# Designing a minibinder against nucleoside diphosphate kinase

The target is nucleoside diphosphate kinase from Verrucomicrobiota.

Target sequence: MEETLIILKPDCMEKRIAGEVISRFEKAGFDIVASKIMQLDGSILREHYAHVADKPFFPEIEAFMSSCPVMPMILSGDDVIAKVRELLGPTNSQEAPAGTIRGDLGTDMMRNVVHASDGPDTAAVEKKRFFPEL

Starting binder sequence: QSFEELKEEILEMAREFGMKYVDELAKVLERVLRDRSPSLAKLAIREIQRILSRDKGMTDMEKQAVYAYASQFVRRVIAAAQ

Structure prediction before any mutation:
């Protein structure tokens, strides 16, 4: 059974729409394998955003992603990586269709409710990063 | 570090990620730096997102990094003008 890593981002938690998002995952037929509430710190964020951790505006990304506790989750299902990304819609919430999580609930390209792994290799790395205890 | 230097750093990062429409991004950032208009800040940020959305070769996280940096540049330029 394929698994993917998602994170309910700070905008999701701040808007108190986590329940709505989780309901949509369950209605789509995905199983919740793991979840936790987690305060992201500089160490994990520099790892997750390694491609820009040394750039001048990285502190702005760090400030947003650490602004409140978030909810990483592992979802499982048939073709779940692709199906989760379809349910979310495009990265830019302002172009996401109605009926998608980002189209209904998102704000912009960064405040787009949910981070989701973009492929099998990424999913394997991110599951280990956010759930090393499993 | 000057805003012109920060603009060039954003564009260089975008080029490193292989962004196709870097020239369009540059024009938006140059207009913001020239005009410094609070009323146009939202339009500039929206345009940055449209430019990035058209790029099919960048990963979502690369697009988000360029977006975060470019949008913060816009906000800082506007804040400095007030």

All structures here, and the effect of every mutation, are computed predictions rather than measurements.

## The contacts around target Phe57

The first design changes binder arginine 46 to tyrosine, arginine 50 to lysine and glutamine 72 to alanine. On helix 3, Arg46 and Arg50 only graze target Gln94 and Glu95, respectively. On helix 4, Gln72 rests against target Phe57 and Glu60.

The variant is predicted to behave as an improved binder and becomes the reference, the design on which further mutations are made and judged. Lys50 forms a salt bridge with target Glu95, Ala72 keeps both neighbors with a smaller side chain, and Tyr46 stays peripheral. The charge pair and reduced bulk may both help, but their effects cannot be separated.

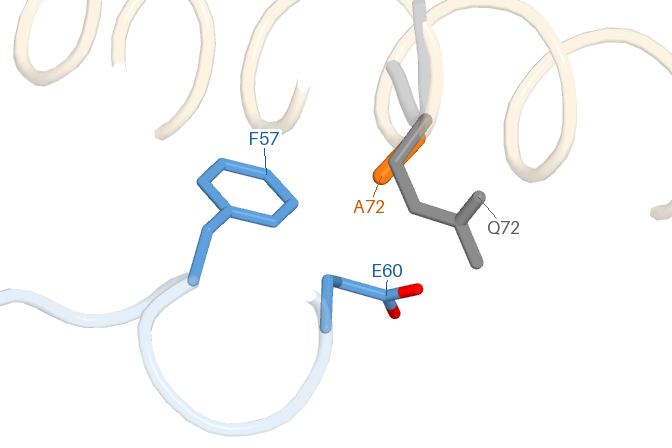
Glutamine 72 to alanine beside target Phe57 and Glu60, with the old side chain gray, the new one orange and target residues blue. These views use one predicted model apiece and draw its polar contacts as dashes; the text follows the consensus of the predictions, so the two can differ.

Next come isoleucine 10 to lysine, glutamate 16 to aspartate and phenylalanine 73 to serine. Ile10 lies against target Phe57, Phe73 brushes that ring, and Glu16 pairs with target Lys55. Once these mutations are introduced, the modelled binding becomes weaker. None of the new residues holds a steady contact, and binder Leu6 also leaves target Phe57. Polar side chains probably make a poor cover for this aromatic ring.

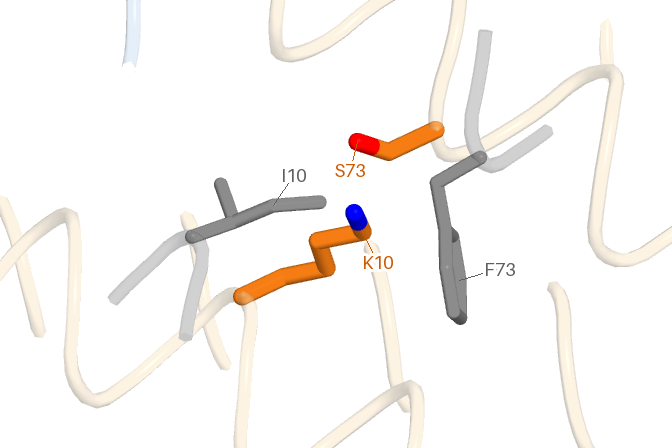
Isoleucine 10 to lysine and phenylalanine 73 to serine, with the old binder overlaid on the new pose.

## Polar contacts on helices 4 and 1

Binder Gln64 touches target Thr91, Met109 and Met110 and hydrogen-bonds to the Met109 backbone. Glutamine 64 to methionine: predicted binding deteriorates versus the reference. Met64 lies against target Tyr49 and Met110 but loses the hydrogen bond, suggesting that this site needs a polar tip.

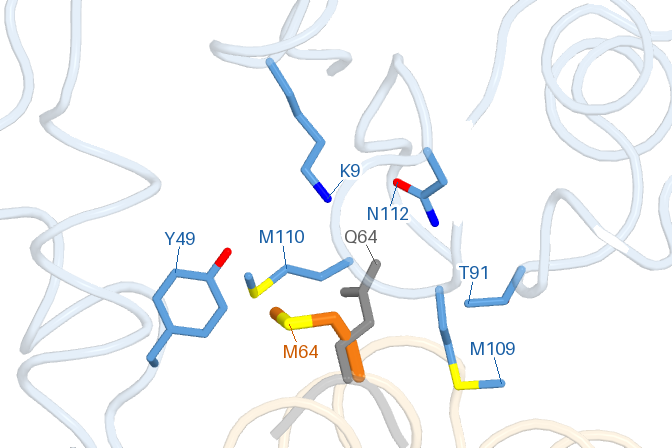
Glutamine 64 to methionine among target Tyr49, Thr91, Met109 and Met110.

Glutamate 16 to lysine reverses the binder's charge at the salt bridge with target Lys55. The variant is predicted to behave as a binder equivalent to the reference, which is retained. Two positive charges now sit close together at no apparent cost, so the bridge probably contributes little.

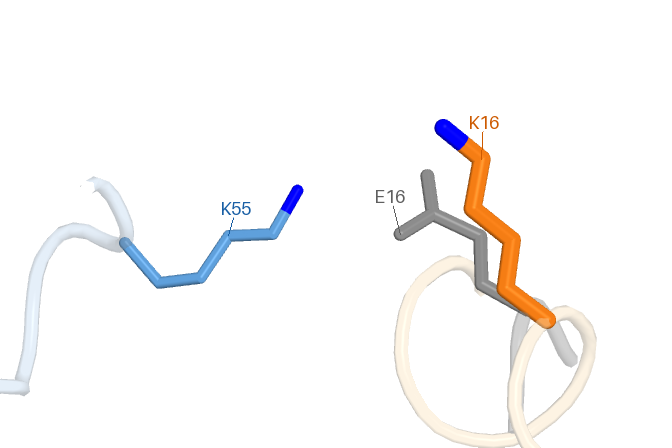
Glutamate 16 to lysine beside target Lys55.

Tyrosine 67 to leucine replaces a binder ring that lies across target Asp108, Met109 and Met110 and hydrogen-bonds to Asp108. With leucine in place, the design is expected to be a weaker binder. Leu67 reaches only target Met109. Tyrosine likely suits this loop because it offers both a broad face for the methionines and a hydroxyl for the aspartate.

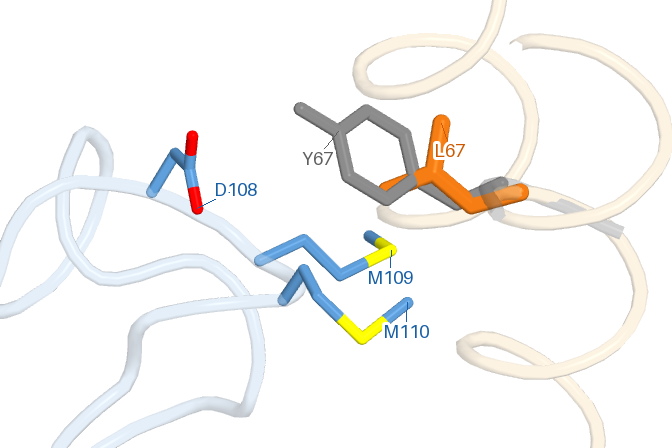
Tyrosine 67 to leucine beside target Asp108, Met109 and Met110.

## The target surface from His51 to Glu60

The next design combines leucine 6 to glutamine, phenylalanine 17 to histidine and arginine 76 to alanine. Binder Leu6 and Arg76 touch target Phe57, Arg76 also pairs with target Glu60, and Phe17 meets target His51 and Val52. Computed binding falls below that of the reference. All three positions lose steady contact. Binder Met13 and Ala68 now reach target Phe57, but apparently do not make up the loss.

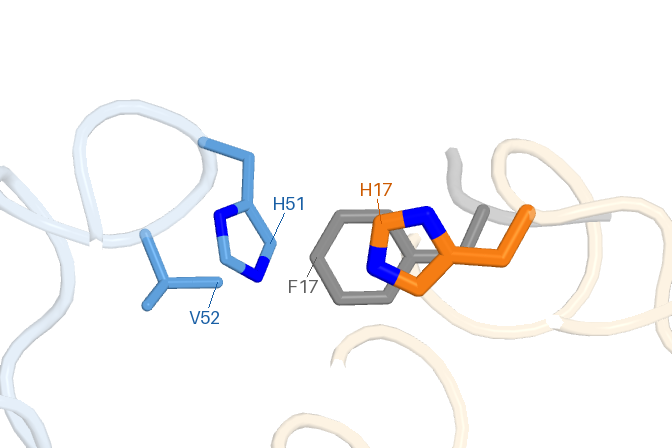
Phenylalanine 17 to histidine near target His51 and Val52.

Isoleucine 10 to arginine, phenylalanine 17 to alanine and arginine 76 to leucine involve the same target partners: Phe57, His51, Val52 and Glu60. This variant is predicted to be a compromised binder. Arg10 and Leu76 find no lasting partner, and Ala17 only skims target Lys55 and Phe57. Binder Lys50 also loses its salt bridge, which suggests that the disturbance spreads across the interface.

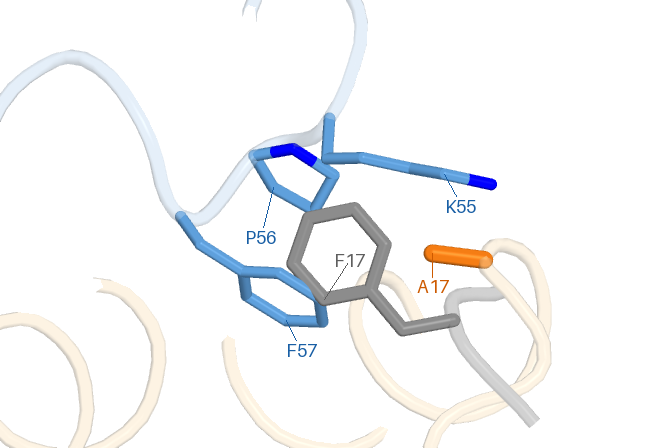
Phenylalanine 17 to alanine near target Lys55, Pro56 and Phe57, with the old binder overlaid on the new pose.

Another design changes lysine 50 to arginine, alanine 72 to glutamate and arginine 76 to isoleucine. Binder Lys50 pairs with target Glu95, while Ala72 and Arg76 both meet target Phe57 and Glu60. Once these mutations are made, the predicted binding weakens. The salt bridges from positions 50 and 76 disappear, and Glu72 puts a negative charge beside target Glu60. Contact with target Phe57 survives, so poorer charge matching is the likely cause.

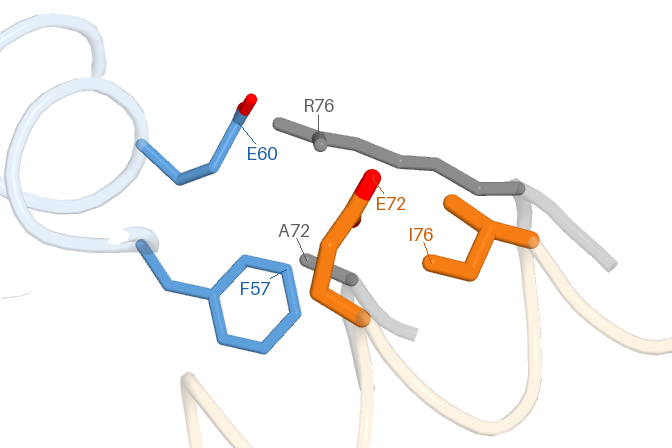
Alanine 72 to glutamate and arginine 76 to isoleucine beside target Phe57 and Glu60.

## Along helix 4

Binder Asp60 pairs with target Arg85 and hydrogen-bonds to target Thr91, while binder Arg75 and Arg76 both pair with target Glu60. Aspartate 60 to glutamate, arginine 75 to glutamate and arginine 76 to alanine: modelled binding deteriorates. The longer acid at position 60 keeps target Thr91 but trades Arg85 for Arg102, and positions 75 and 76 disengage. Either the trade or the two lost arginine bridges could be responsible.

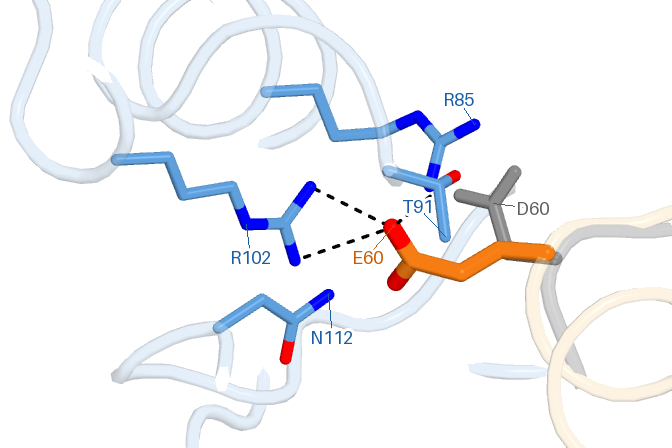
Aspartate 60 to glutamate among target Arg85, Thr91 and Arg102.

Tyrosine 69 to phenylalanine removes a single hydroxyl from the binder. Tyr69 sits among target Lys55, Phe57, Phe58 and Ile61 and hydrogen-bonds to the backbone of target Val52 and Phe58.

The variant is predicted to be an improved binder and becomes the reference. Phe69 keeps the ring's neighbors and also settles against target Val52. A hydroxyl must shed water to enter a largely nonpolar pocket, and here its hydrogen bonds may not repay that cost.

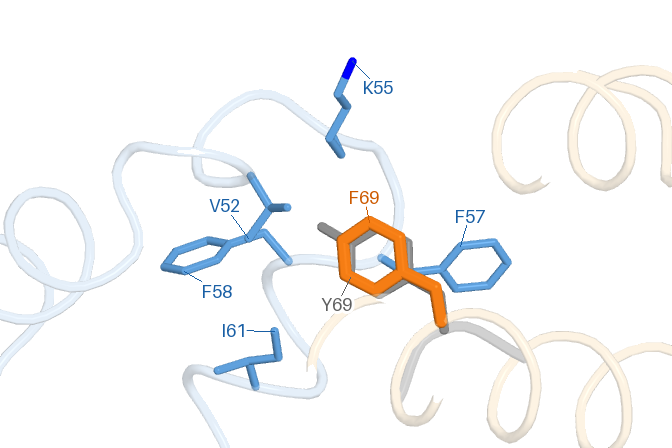
Tyrosine 69 to phenylalanine among target Val52, Lys55, Phe57, Phe58 and Ile61.

Now consider leucine 6 to tyrosine, phenylalanine 17 to tyrosine and aspartate 60 to glutamate. Leu6 touches target Pro56 and Phe57, Phe17 meets target His51 and Val52, and Asp60 engages target Arg85 and Thr91. With these mutations, the design is expected to bind more weakly. Contacts with target Pro56 and Val52 are lost, and the salt bridge again moves to target Arg102. Both designs with the longer acid fare worse, although neither isolates it.

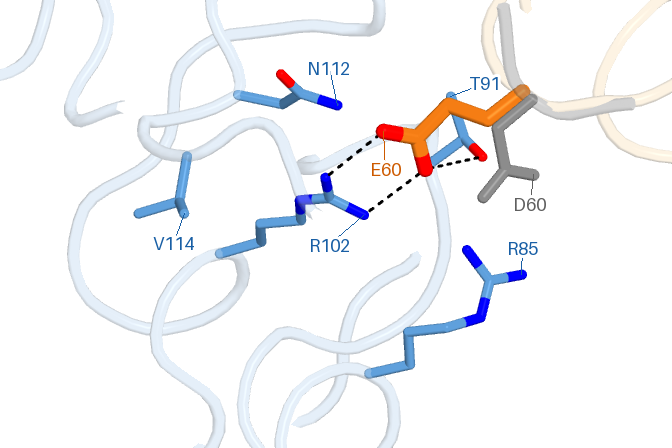
Aspartate 60 to glutamate near target Arg85, Thr91, Arg102 and Asn112.

The next mutations are methionine 19 to phenylalanine, glutamine 64 to glutamate and alanine 65 to isoleucine. Met19 sits in a binder loop with no steady target contact. Gln64 touches target Thr91 and Met110 and hydrogen-bonds to target Asn112 and the Met109 backbone, while Ala65 touches only target Val52.

Predicted binding improves, and this design becomes the reference. Glu64 gives up the backbone bond but keeps target Asn112 and gains a salt bridge with target Lys9. Ile65 spans target Tyr49, Val52 and Ile61, while Phe19 remains unengaged. The charge pair and the fuller hydrophobic pocket are both plausible contributors.

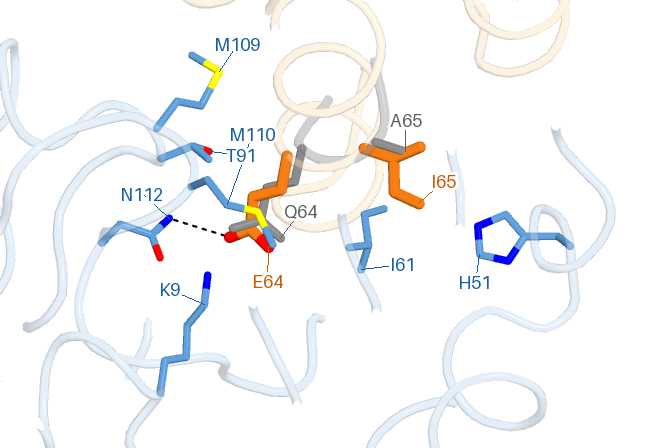
Glutamine 64 to glutamate and alanine 65 to isoleucine near target Lys9, Ile61, Thr91 and Asn112.

## The flanking helices and the center

Glutamate 16 to glutamine neutralizes a binder residue that now has no steady partner. The variant is predicted to match the reference and is not carried forward. Gln16 is equally unengaged, consistent with this position's tolerance of lysine.

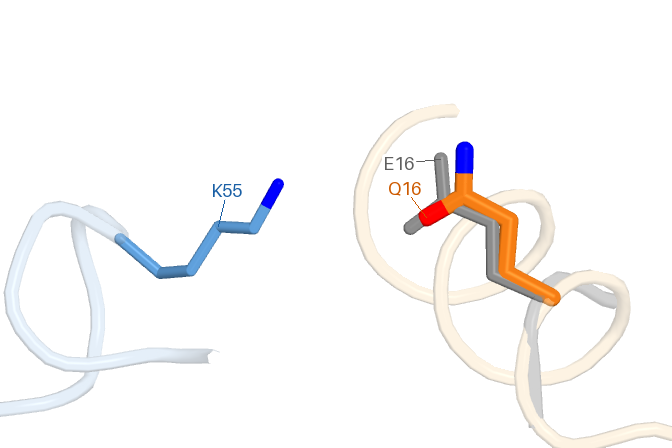
Glutamate 16 to glutamine near target Lys55.

The following design changes glutamine 1 to asparagine, glutamine 49 to isoleucine and serine 53 to valine. Gln1 grazes target Pro56. Gln49 lies against target Asn92, Asp108 and Met109, with hydrogen bonds to target Gln94 and the Met109 backbone, and Ser53 bonds to target Asn92.

Once these are introduced, the predicted binding becomes far weaker. Ile49 retains only target Met109, and Asn1 and Val53 hold no contact. The nonpolar side chains cannot supply the hydrogen bonds that probably anchor helix 3.

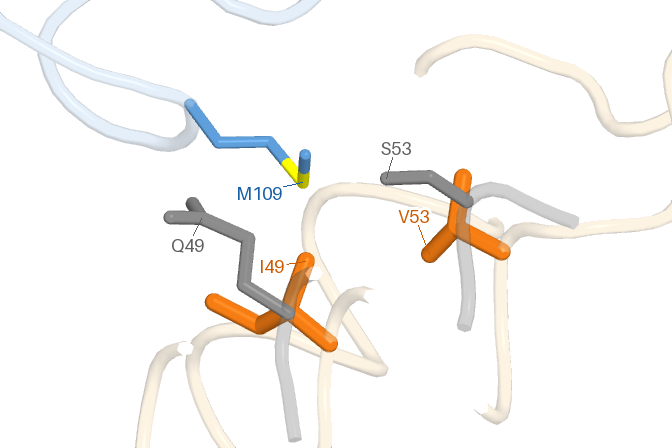
Glutamine 49 to isoleucine and serine 53 to valine near target Met109, with the old binder overlaid on the new pose.

Binder Glu9 touches target Pro56, Glu64 bonds to target Lys9 and Asn112, and Ala72 meets target Phe57 and Glu60. Glutamate 9 to arginine, glutamate 64 to leucine and alanine 72 to valine: computed binding deteriorates sharply. Arg9 keeps its contact, Val72 loses target Phe57, and Leu64 touches only target Met110. Given the earlier methionine result, the loss of polar bonds at position 64 is the leading suspect.

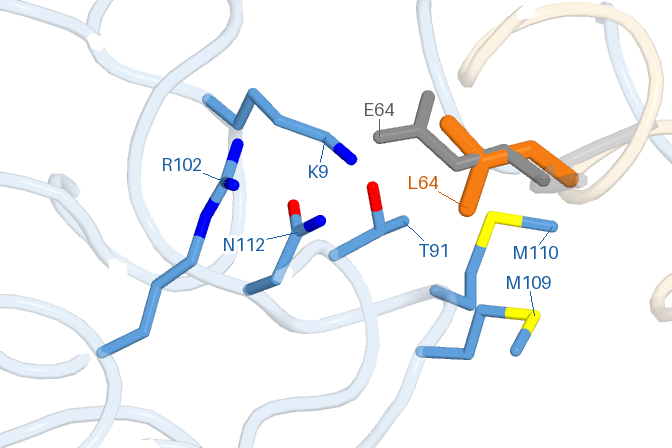
Glutamate 64 to leucine among target Lys9, Thr91, Met110 and Asn112.

## The rim of the interface

Glutamate 9 to aspartate shortens the binder side chain resting on target Pro56. The variant is expected to bind about as well as the reference, which stays. Asp9 hardly reaches the proline, so this contact seems dispensable.

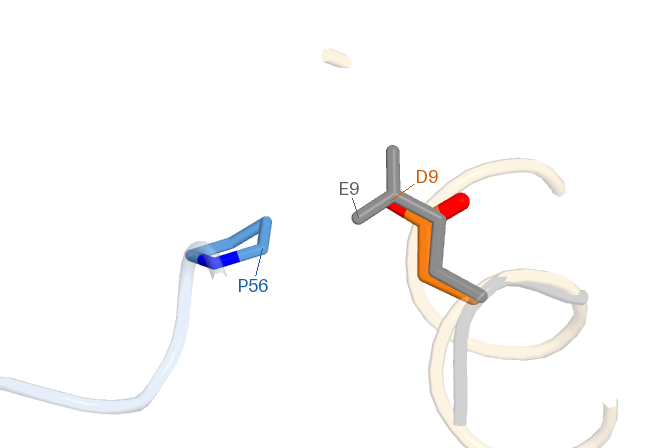
Glutamate 9 to aspartate beside target Pro56.

Phenylalanine 17 to tyrosine, now on its own, adds a hydroxyl to the binder ring touching target His51. The modelled binding becomes neither tighter nor weaker, and the reference keeps phenylalanine. Tyr17 adds a hydrogen bond to the histidine, perhaps merely replacing one made with water.

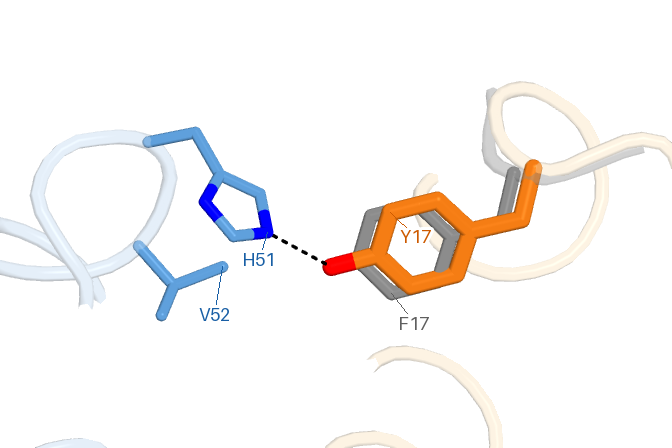
Phenylalanine 17 to tyrosine beside target His51 and Val52.

Binder Leu6 covers target Pro56 and Phe57, Phe17 meets target His51, and Lys50 pairs with target Glu95. Leucine 6 to phenylalanine, phenylalanine 17 to methionine and lysine 50 to tyrosine: predicted binding falls far below the reference. Phe6 keeps only target Phe57, Met17 and Tyr50 make glancing contacts, and binder Ala72 and Phe73 leave target Phe57. The missing salt bridge and looser packing may compound each other.

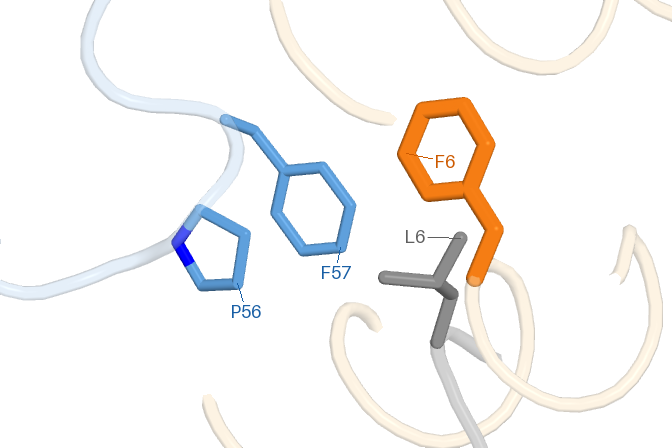
Leucine 6 to phenylalanine beside target Pro56 and Phe57.

Another design combines glutamate 16 to phenylalanine, threonine 59 to tryptophan and alanine 72 to phenylalanine. Glu16 has no steady partner, Thr59 touches target Asp118, and Ala72 meets target Phe57 and Glu60. The variant is predicted to be a compromised binder. Phe16 stays free and Trp59 keeps its neighbor. Phe72 extends to target Pro56, while binder Leu6 and Glu9 lose their contacts there, suggesting that the large ring crowds out helix 1.

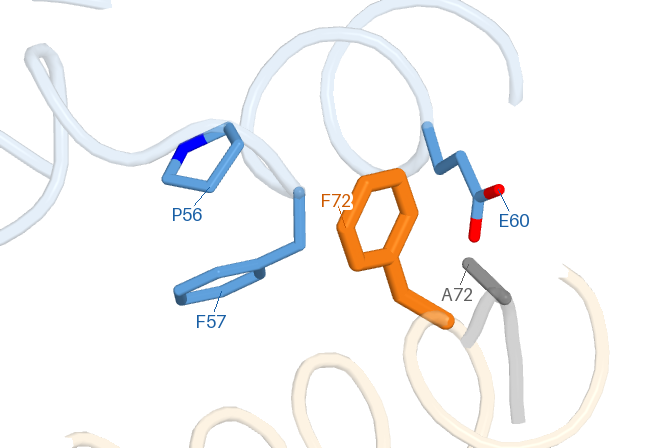
Alanine 72 to phenylalanine beside target Pro56, Phe57 and Glu60.

## The interface as a whole

The best design is the standing reference, predicted to bind far better than the start. Its new residues are Phe19, Tyr46, Lys50, Glu64, Ile65, Phe69 and Ala72.

Final binder sequence: QSFEELKEEILEMAREFGFKYVDELAKVLERVLRDRSPSLAKLAIYEIQKILSRDKGMTDMEKEIVYAFASAFVRRVIAAAQ

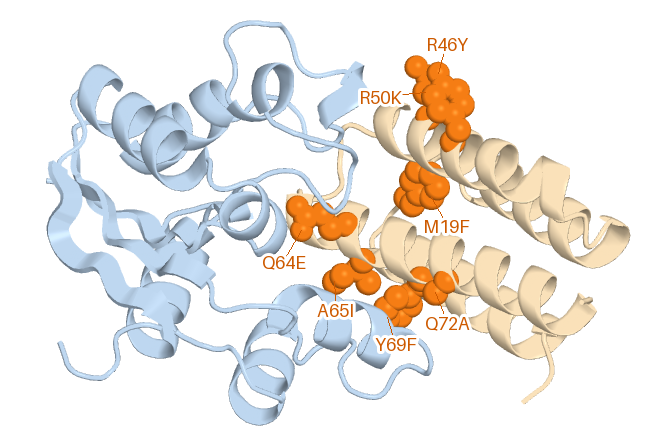
The whole final complex, with the target pale blue, the binder pale orange and side chains that differ from the start as orange spheres.

The predictions favor a helix 4 that matches two kinds of target surface. On the polar side, they favor binder Asp60 near target Arg85 and Arg102, Glu64 near target Lys9 and Asn112, and Tyr67 across target Asp108 to Met110. On the nonpolar side, they favor binder Ile65 and Phe69 in the patch formed by target Tyr49, Val52, Phe57, Phe58 and Ile61. Single mutations support the choices at 67 and 69 and a polar residue at 64; the rest are inferred from combinations.

Around this center, the favored binder keeps hydrophobic Leu6 and Ile10 and a small Ala72 against target Phe57, an aromatic ring at 17, and hydrogen-bonding Gln49 and Ser53. Its Lys50 and Arg76 answer the negative charges of target Glu95 and Glu60, while binder positions 9 and 16 appear tolerant. The predictions argue against nonpolar replacements at 49, 53 and 64, polar ones at 6 and 10, a hydroxyl at 69, and bulk or negative charge at 72.